The target is the copper chaperone PCu(A)C from Psychromonas.

Target sequence: MKLINSLFLTTTLLLSCLANATTFSVEDAYIRATPPHTQNTAAFMHINNNSDKSLKLVAASSDIAERVELHSHTMSDGMMKMRQVDDIAINANAYTELRPGSFHVMFFDLKAPLAEGTTIKLKLYFDNGDEIIVDAPVKKITMQTKIKHNH

Starting binder: NEKLLRELKKMEDFSLKKASEALSKESSKKTLEALSGLRMMLEMYYLQIAEALEKGDDKKALTLMKGAVEQLKEFFDEETVEELKKIYEEANQ

Folding the sequences together gives this model.
Amino acid sequence: MKLINSLFLTTTLLLSCLANATTFSVEDAYIRATPPHTQNTAAFMHINNNSDKSLKLVAASSDIAERVELHSHTMSDGMMKMRQVDDIAINANAYTELRPGSFHVMFFDLKAPLAEGTTIKLKLYFDNGDEIIVDAPVKKITMQTKIKHNH
Amino acid sequence: NEKLLRELKKMEDFSLKKASEALSKESSKKTLEALSGLRMMLEMYYLQIAEALEKGDDKKALTLMKGAVEQLKEFFDEETVEELKKIYEEANQ
């Protein structure tokens, strides 16, 4: 009886560890504080795919906005412009960065301004049917030096 | 409003060109992230201005253009901000 209970407990712990290590993780999530008069913002994160299978982020949601889209930058008429994409791929045993100027999650028609120092819950939907909730702190951009006028 | 669209395009082209030029010259990771964030903030302003114009809400578009100029004071030097102010003032006439 005692040996069976020990084996069962050990097996349960191992299964839990393996389940967490075999899919994917989301790290360093944050969302931009809203600039004055704006009702749109973006979220950024690092997505690891620890599996042998390709993974795609296909949607996101949050209570802060009804309209949430996946975006990237593409060339249009010789300029890099933001546009909506259907998904964001994370290759097997690789990672994808969602960062300013790259892939990102866009939020439109925010219900309220987002102030620095708050945290927003984001729900992420993947093509394998998995769903993840992440906590995204609200952050501002800061710069040390200003961009100078060239002549 | 044809004048408003013209002045909006001037502001967009000028501000994004300035941000893109700064990005192309910068090698510091922290500064590159901040400049990329600035470019995205500008793009989000211009998307929201375009949406307002599609709805015929010129007043909202002008308010957002003014807000963009005010935010850019934190990122651009005074000469650049003065050019952006002139574009806004022309649009608002």
């Amino acid at each position: 009886m005692k040996l069976i209970n020990s084996l069962f407990l050990t097996t349960t712990l191992l299964l839990s560890c393996l389940a967490n290590a075999t899919t994917f993780s989301v790290e360093d999530a944050y969302i931009r504080a809203t600039p004055p008069h704006t009702q749109n913002t973006a979220a950024f994160m690092h997505i690891n795919n620890n599996s042998d299978k390709s993974l795609k982020l296909v949607a996101a949601s949050s209570d802060i906005a009804e309209r949430v889209e996946l975006h990237s930058h593409t060339m249009s008429d010789g300029m890099m412009k933001m546009r909506q994409v259907d998904d964001i791929a994370i290759n097997a045993n690789a990672y994808t960065e969602l960062r300013p100027g790259s892939f990102h999650v866009m939020f439109f028609d925010l219900k309220a301004p987002l102030a620095e120092g708050t945290t927003i819950k984001l729900k992420l939907y993947f093509d394998n049917g998995d769903e993840i909730i992440v906590d995204a702190p609200v952050k501002k951009i800061t710069m040390q030096t200003k961009i100078k006028h060239n002549h | 409003n044809e004048k408003l669209l013209r002045e909006l395009k001037k502001m967009e082209d000028f501000s994004l060109k300035k941000a893109s030029e700064a990005l192309s010259k910068e090698s510091s990771k922290k500064t590159l992230e901040a400049l990329s964030g600035l470019r995205m903030m500008l793009e989000m302003y211009y998307l929201q201005i375009a949406e307002a114009l599609e709805k015929g809400d010129d007043k909202k578009a002008l308010t957002l253009m003014k807000g963009a100029v005010e935010q850019l004071k934190e990122f651009f030097d005074e000469e650049t901000v003065e050019e952006l102010k002139k574009i806004y003032e022309e649009a608002n006439q």

All structures and changes in binding described here are computed, not measured.

The first variant, A22→G + E33→N, is predicted to bind far less strongly than the starting design. In the binder, A22 on helix 1 rests against the target's I147, and E33 on helix 2 grazes the target's R99 and P100. No reliable complex emerges for the variant. Glycine removes a methyl group and may loosen the helix, while asparagine removes a charge, but their effects cannot be separated.

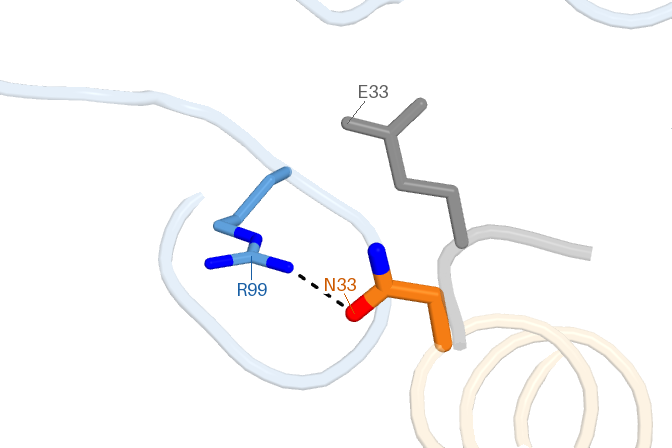
E33→N beside the target's R99, with the old side chain gray, the new one orange and target residues blue. These views use one predicted model apiece and draw its polar contacts as dashes; the discussion ignores those that don't recur across predictions.

A22→L produces weaker predicted binding. Despite its size, leucine does not keep alanine's contact with the target's I147. The binder also loses backbone hydrogen bonds from K73 and F75 to the target's K146 and I147, along with F76's packing against I147. The extra bulk probably displaces this stretch of the target's C-terminal tail.

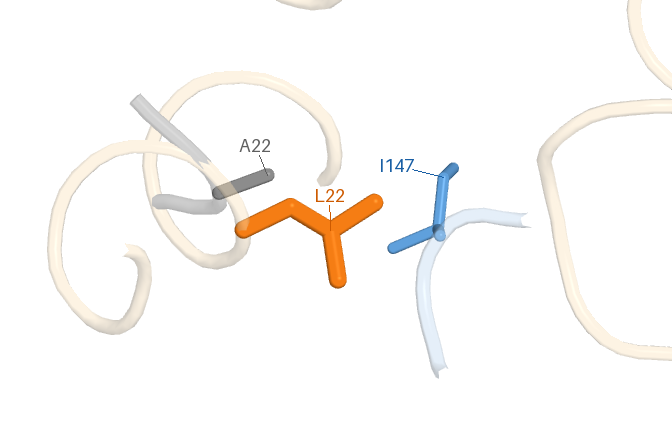
A22→L and the target's I147.

E51→D and the incumbent are predicted to bind about equally. On helix 2, glutamate forms a salt bridge with the target's R67, whereas the shorter aspartate finds no lasting partner. That bridge appears dispensable, and the edit is not kept.

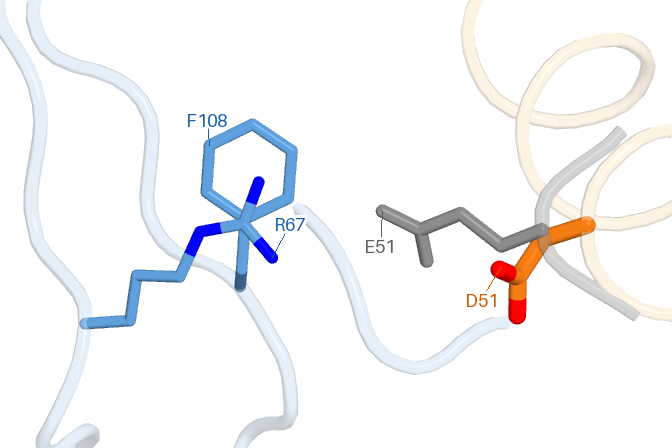
E51→D with the target's R67 and F108.

Against the incumbent, F14→Y + Y45→L roughly ties on predicted affinity. On helix 1, the new hydroxyl turns a glancing contact with the target's H149 into a hydrogen bond. On helix 2, Y45 lies against the target's P35 and T38 and hydrogen bonds to the backbone of P36, while leucine only brushes T38. Gains and losses may cancel, and neither edit is carried forward.

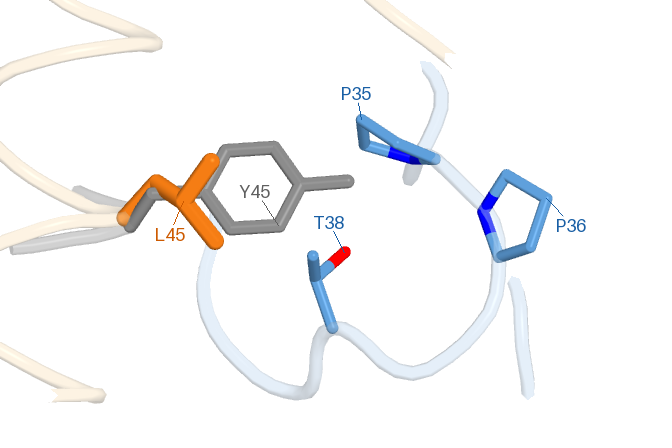
Y45→L with the target's P35, P36 and T38.

L47→Q is expected to raise affinity, and the variant becomes the incumbent. Leucine on helix 2 only skims the target's M82, and glutamine makes no persistent contact in this model. Nearby, the binder's M44 gains contact with the target's N40, while its E43 loses M82. These shifts do not clearly explain the gain, though a polar residue may suit this lightly engaged position.

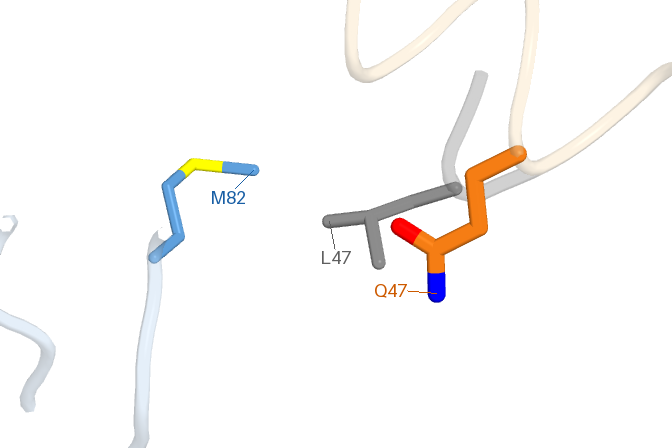
L47→Q and the target's M82.

The E74→Q + T80→D variant is predicted to bind more strongly and takes over as incumbent. Position 74 on helix 3 stays in marginal contact with the target's K146. On helix 4, T80 only grazes the target's K148 and H149 in the previous incumbent, whereas aspartate sits against H149 and hydrogen bonds to it. A carboxylate suits this basic tail and plausibly helps, although neither edit is tested alone.

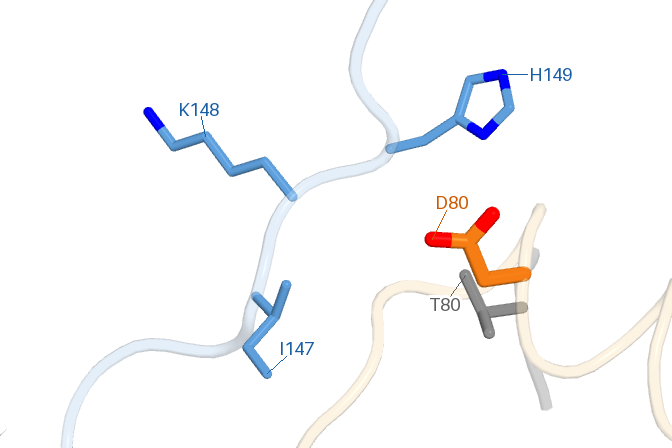
T80→D with the target's I147, K148 and H149.

E43→K + F75→T produces much weaker predicted binding. The binder's E43 hydrogen bonds to the target's H73. Its F75, at the end of helix 3, lies against the target's I141 and M143 and pairs with I147 backbone to backbone. The variant has no dependable bound model. Reversing the charge beside a histidine and removing an aromatic ring from a hydrophobic patch could each be responsible.

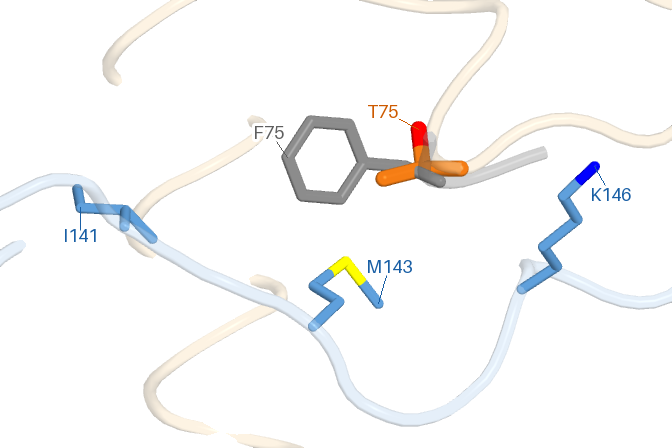
F75→T with the target's I141, M143 and K146.

F76→A + E79→R, compared with the incumbent, is predicted to bind more weakly. F76, in the binder's loop before helix 4, covers the target's I147, which alanine hardly reaches. E79 on helix 4 rests against the target's H149, but arginine does not stay in contact, and the binder's D80 loses its packing there too. Lost hydrophobic cover and a positive charge near a lysine-rich tail are both likely costs.

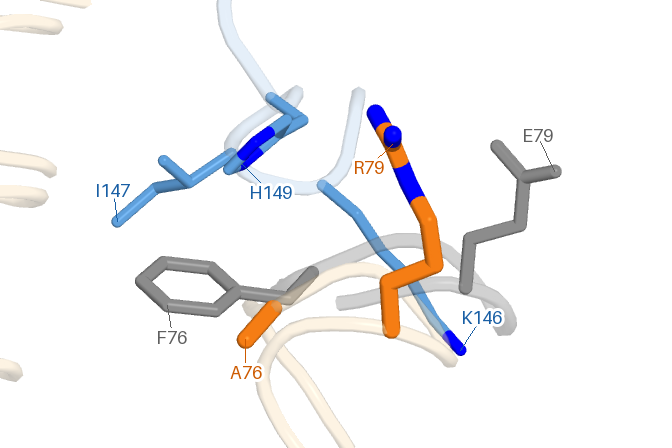
F76→A + E79→R with the target's K146, I147 and H149.

Y45→W + T63→N loses to the incumbent on predicted affinity. Tryptophan keeps tyrosine's contacts with the target's P35 and T38 but not the hydrogen bond to P36. On helix 3, asparagine gives up threonine's contact with the target's H37, and Q71 comes away from the target's P36. Since the earlier Y45→L variant loses the same hydrogen bond and still ties, that bond alone is an uncertain explanation.

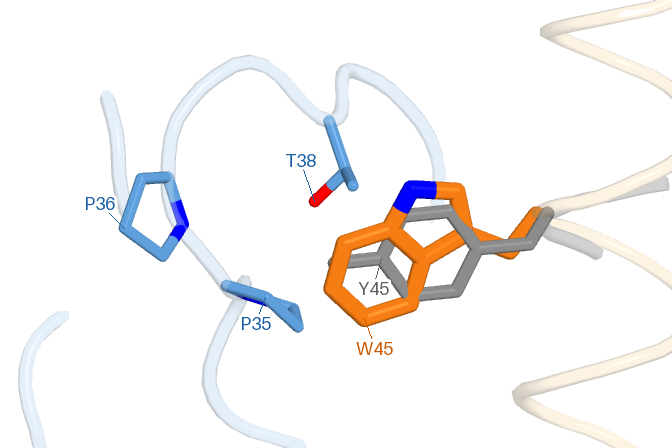
Y45→W with the target's P35, P36 and T38.

E12→D + E33→R is expected to lower affinity sharply. The binder's E12 has no regular partner on the target, but in the incumbent its E33 hydrogen bonds to the target's Y30 and lies against P100. The variant yields no trustworthy placement. Arginine may be repelled by the target's nearby R99, though aspartate could also weaken helix 1.

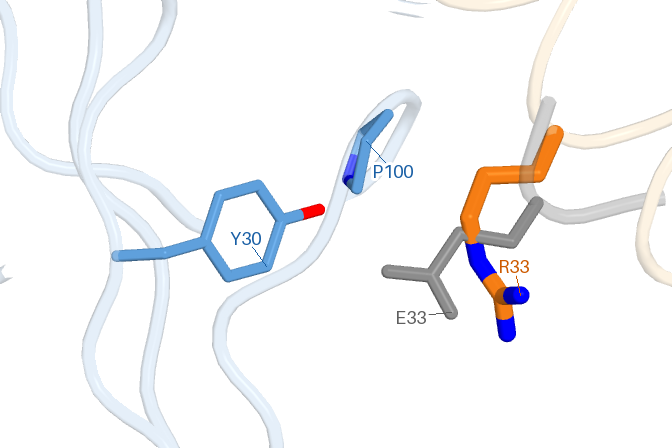
E33→R with the target's Y30 and P100, the variant overlaid on the incumbent's pose.

The M41→L variant is predicted to bind far less strongly. Methionine on helix 2 spans the target's P35 and I141, while leucine touches P35 and R32 instead. The binder's L35 loses the target's M143, and its E33 loses Y30 and P100. New hydrogen bonds from the binder's S36 and E43 evidently do not compensate. This single edit suggests that the site needs methionine's flexible reach, which a branched side chain cannot supply.

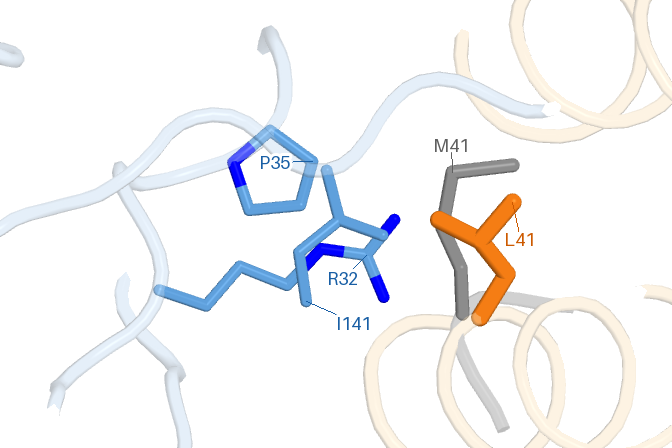
M41→L with the target's R32, P35 and I141.

M40→F + D80→I produces a large drop in predicted binding, with no credible complex to inspect. M40 on helix 2 sits among the target's F44, H73, M82, P100 and H104, where a rigid ring may not fit. Isoleucine, meanwhile, cannot make aspartate's side-chain hydrogen bond to the target's H149. Either edit could account for the loss.

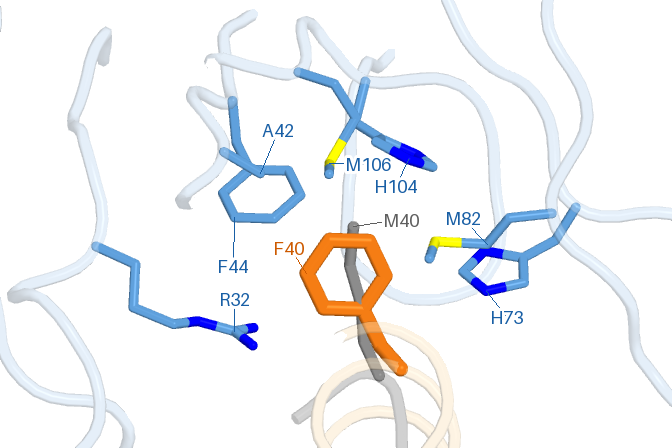
M40→F with the target's R32, A42, F44, H73, M82, H104 and M106.

E12→D + E33→K, set against the incumbent, is predicted to bind much more weakly. Lysine replaces the glutamate that meets the target's Y30 and P100, and again the binder finds no convincing position. All the variants that remove this acid fare badly, suggesting that its charge matters. However, each carries a second edit, and both basic replacements come with E12→D.

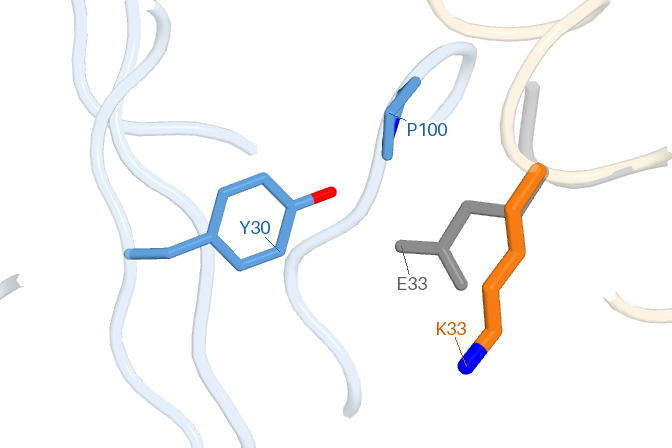
E33→K with the target's Y30 and P100, the variant overlaid on the incumbent's pose.

S36→I + K73→R about ties with the incumbent on predicted affinity and is not kept. Isoleucine on helix 2 touches the target's P100, as serine does. Arginine on helix 3 retains the hydrogen bond to the target's K146, which uses the binder's backbone. The binder's E33 loses the target's Y30 and P100 at no clear cost, so those particular contacts may not be essential.

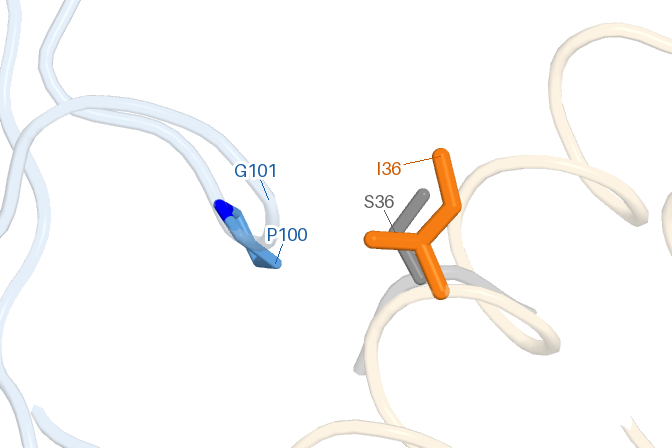
S36→I with the target's P100 and G101.

M40→Q + K73→M is expected to raise affinity, and both edits are kept. Glutamine retains contact with the target's M82, gives up F44, H73, P100 and H104, and hydrogen bonds to R32. Like methionine it is flexible and unbranched, but its amide suits a partly polar surface. M73 preserves the backbone bond to the target's K146 while removing a positive charge near that lysine. The binder's M44 also gains the target's P35, and its E70 bonds to H37. Neither edit can be credited alone.

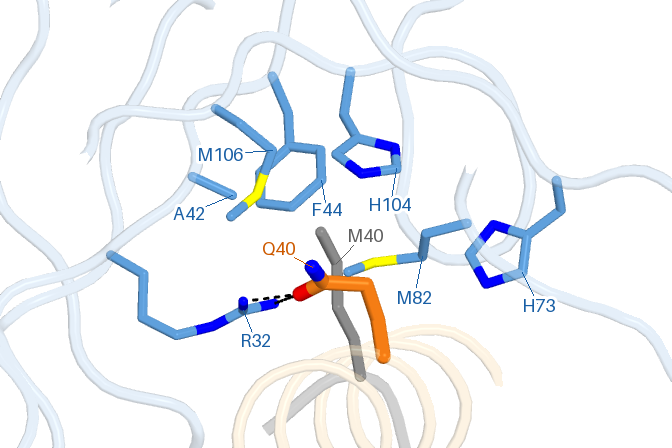
M40→Q with the target's R32, A42, F44, H73, M82, H104 and M106.

This variant is the best overall. It carries M40→Q + L47→Q + K73→M + E74→Q + T80→D, has a confidently modelled interface, and is predicted to bind far better than the starting design.

Final binder: NEKLLRELKKMEDFSLKKASEALSKESSKKTLEALSGLRQMLEMYYQQIAEALEKGDDKKALTLMKGAVEQLMQFFDEEDVEELKKIYEEANQ

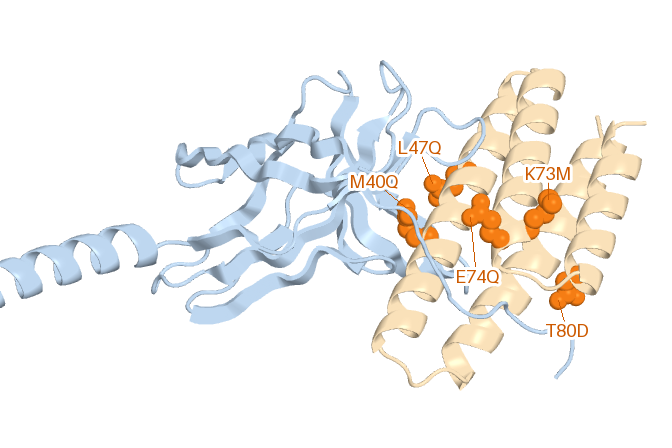
The final complex, with the target pale blue, the binder pale orange and side chains that differ from the start as orange spheres.

The predictions favor a binder that lays helix 2 across the target's strands and P35–T38 loop while holding its C-terminal tail. On helix 2, the clearest preference is methionine at 41, reaching the target's P35 and I141. It is accompanied by M44 against the target's T41 and M106, Y45 along the loop, and E43 bonded to the target's H73. Glutamine suits binder positions 40 and 47, which in the final model hydrogen bond to the target's R32 and M82 backbone, respectively.

At the tail, the predictions favor alanine at binder position 22 and hydrophobic cover for the target's I141, M143 and I147 from L35, F75 and F76. Backbone hydrogen bonds from binder positions 73, 75 and 77 hold the tail in place, and acids at 77, 79 and 80 meet the target's H149. Binder positions 36, 51 and 73 appear tolerant of change.

The models argue most directly against leucine at binder positions 22 and 41. On the weaker evidence of paired edits, they also discourage losing the acid at 33, positive charge at 43 or 79, small side chains at 75 or 76, a ring at 40, and a hydrophobic residue at 80.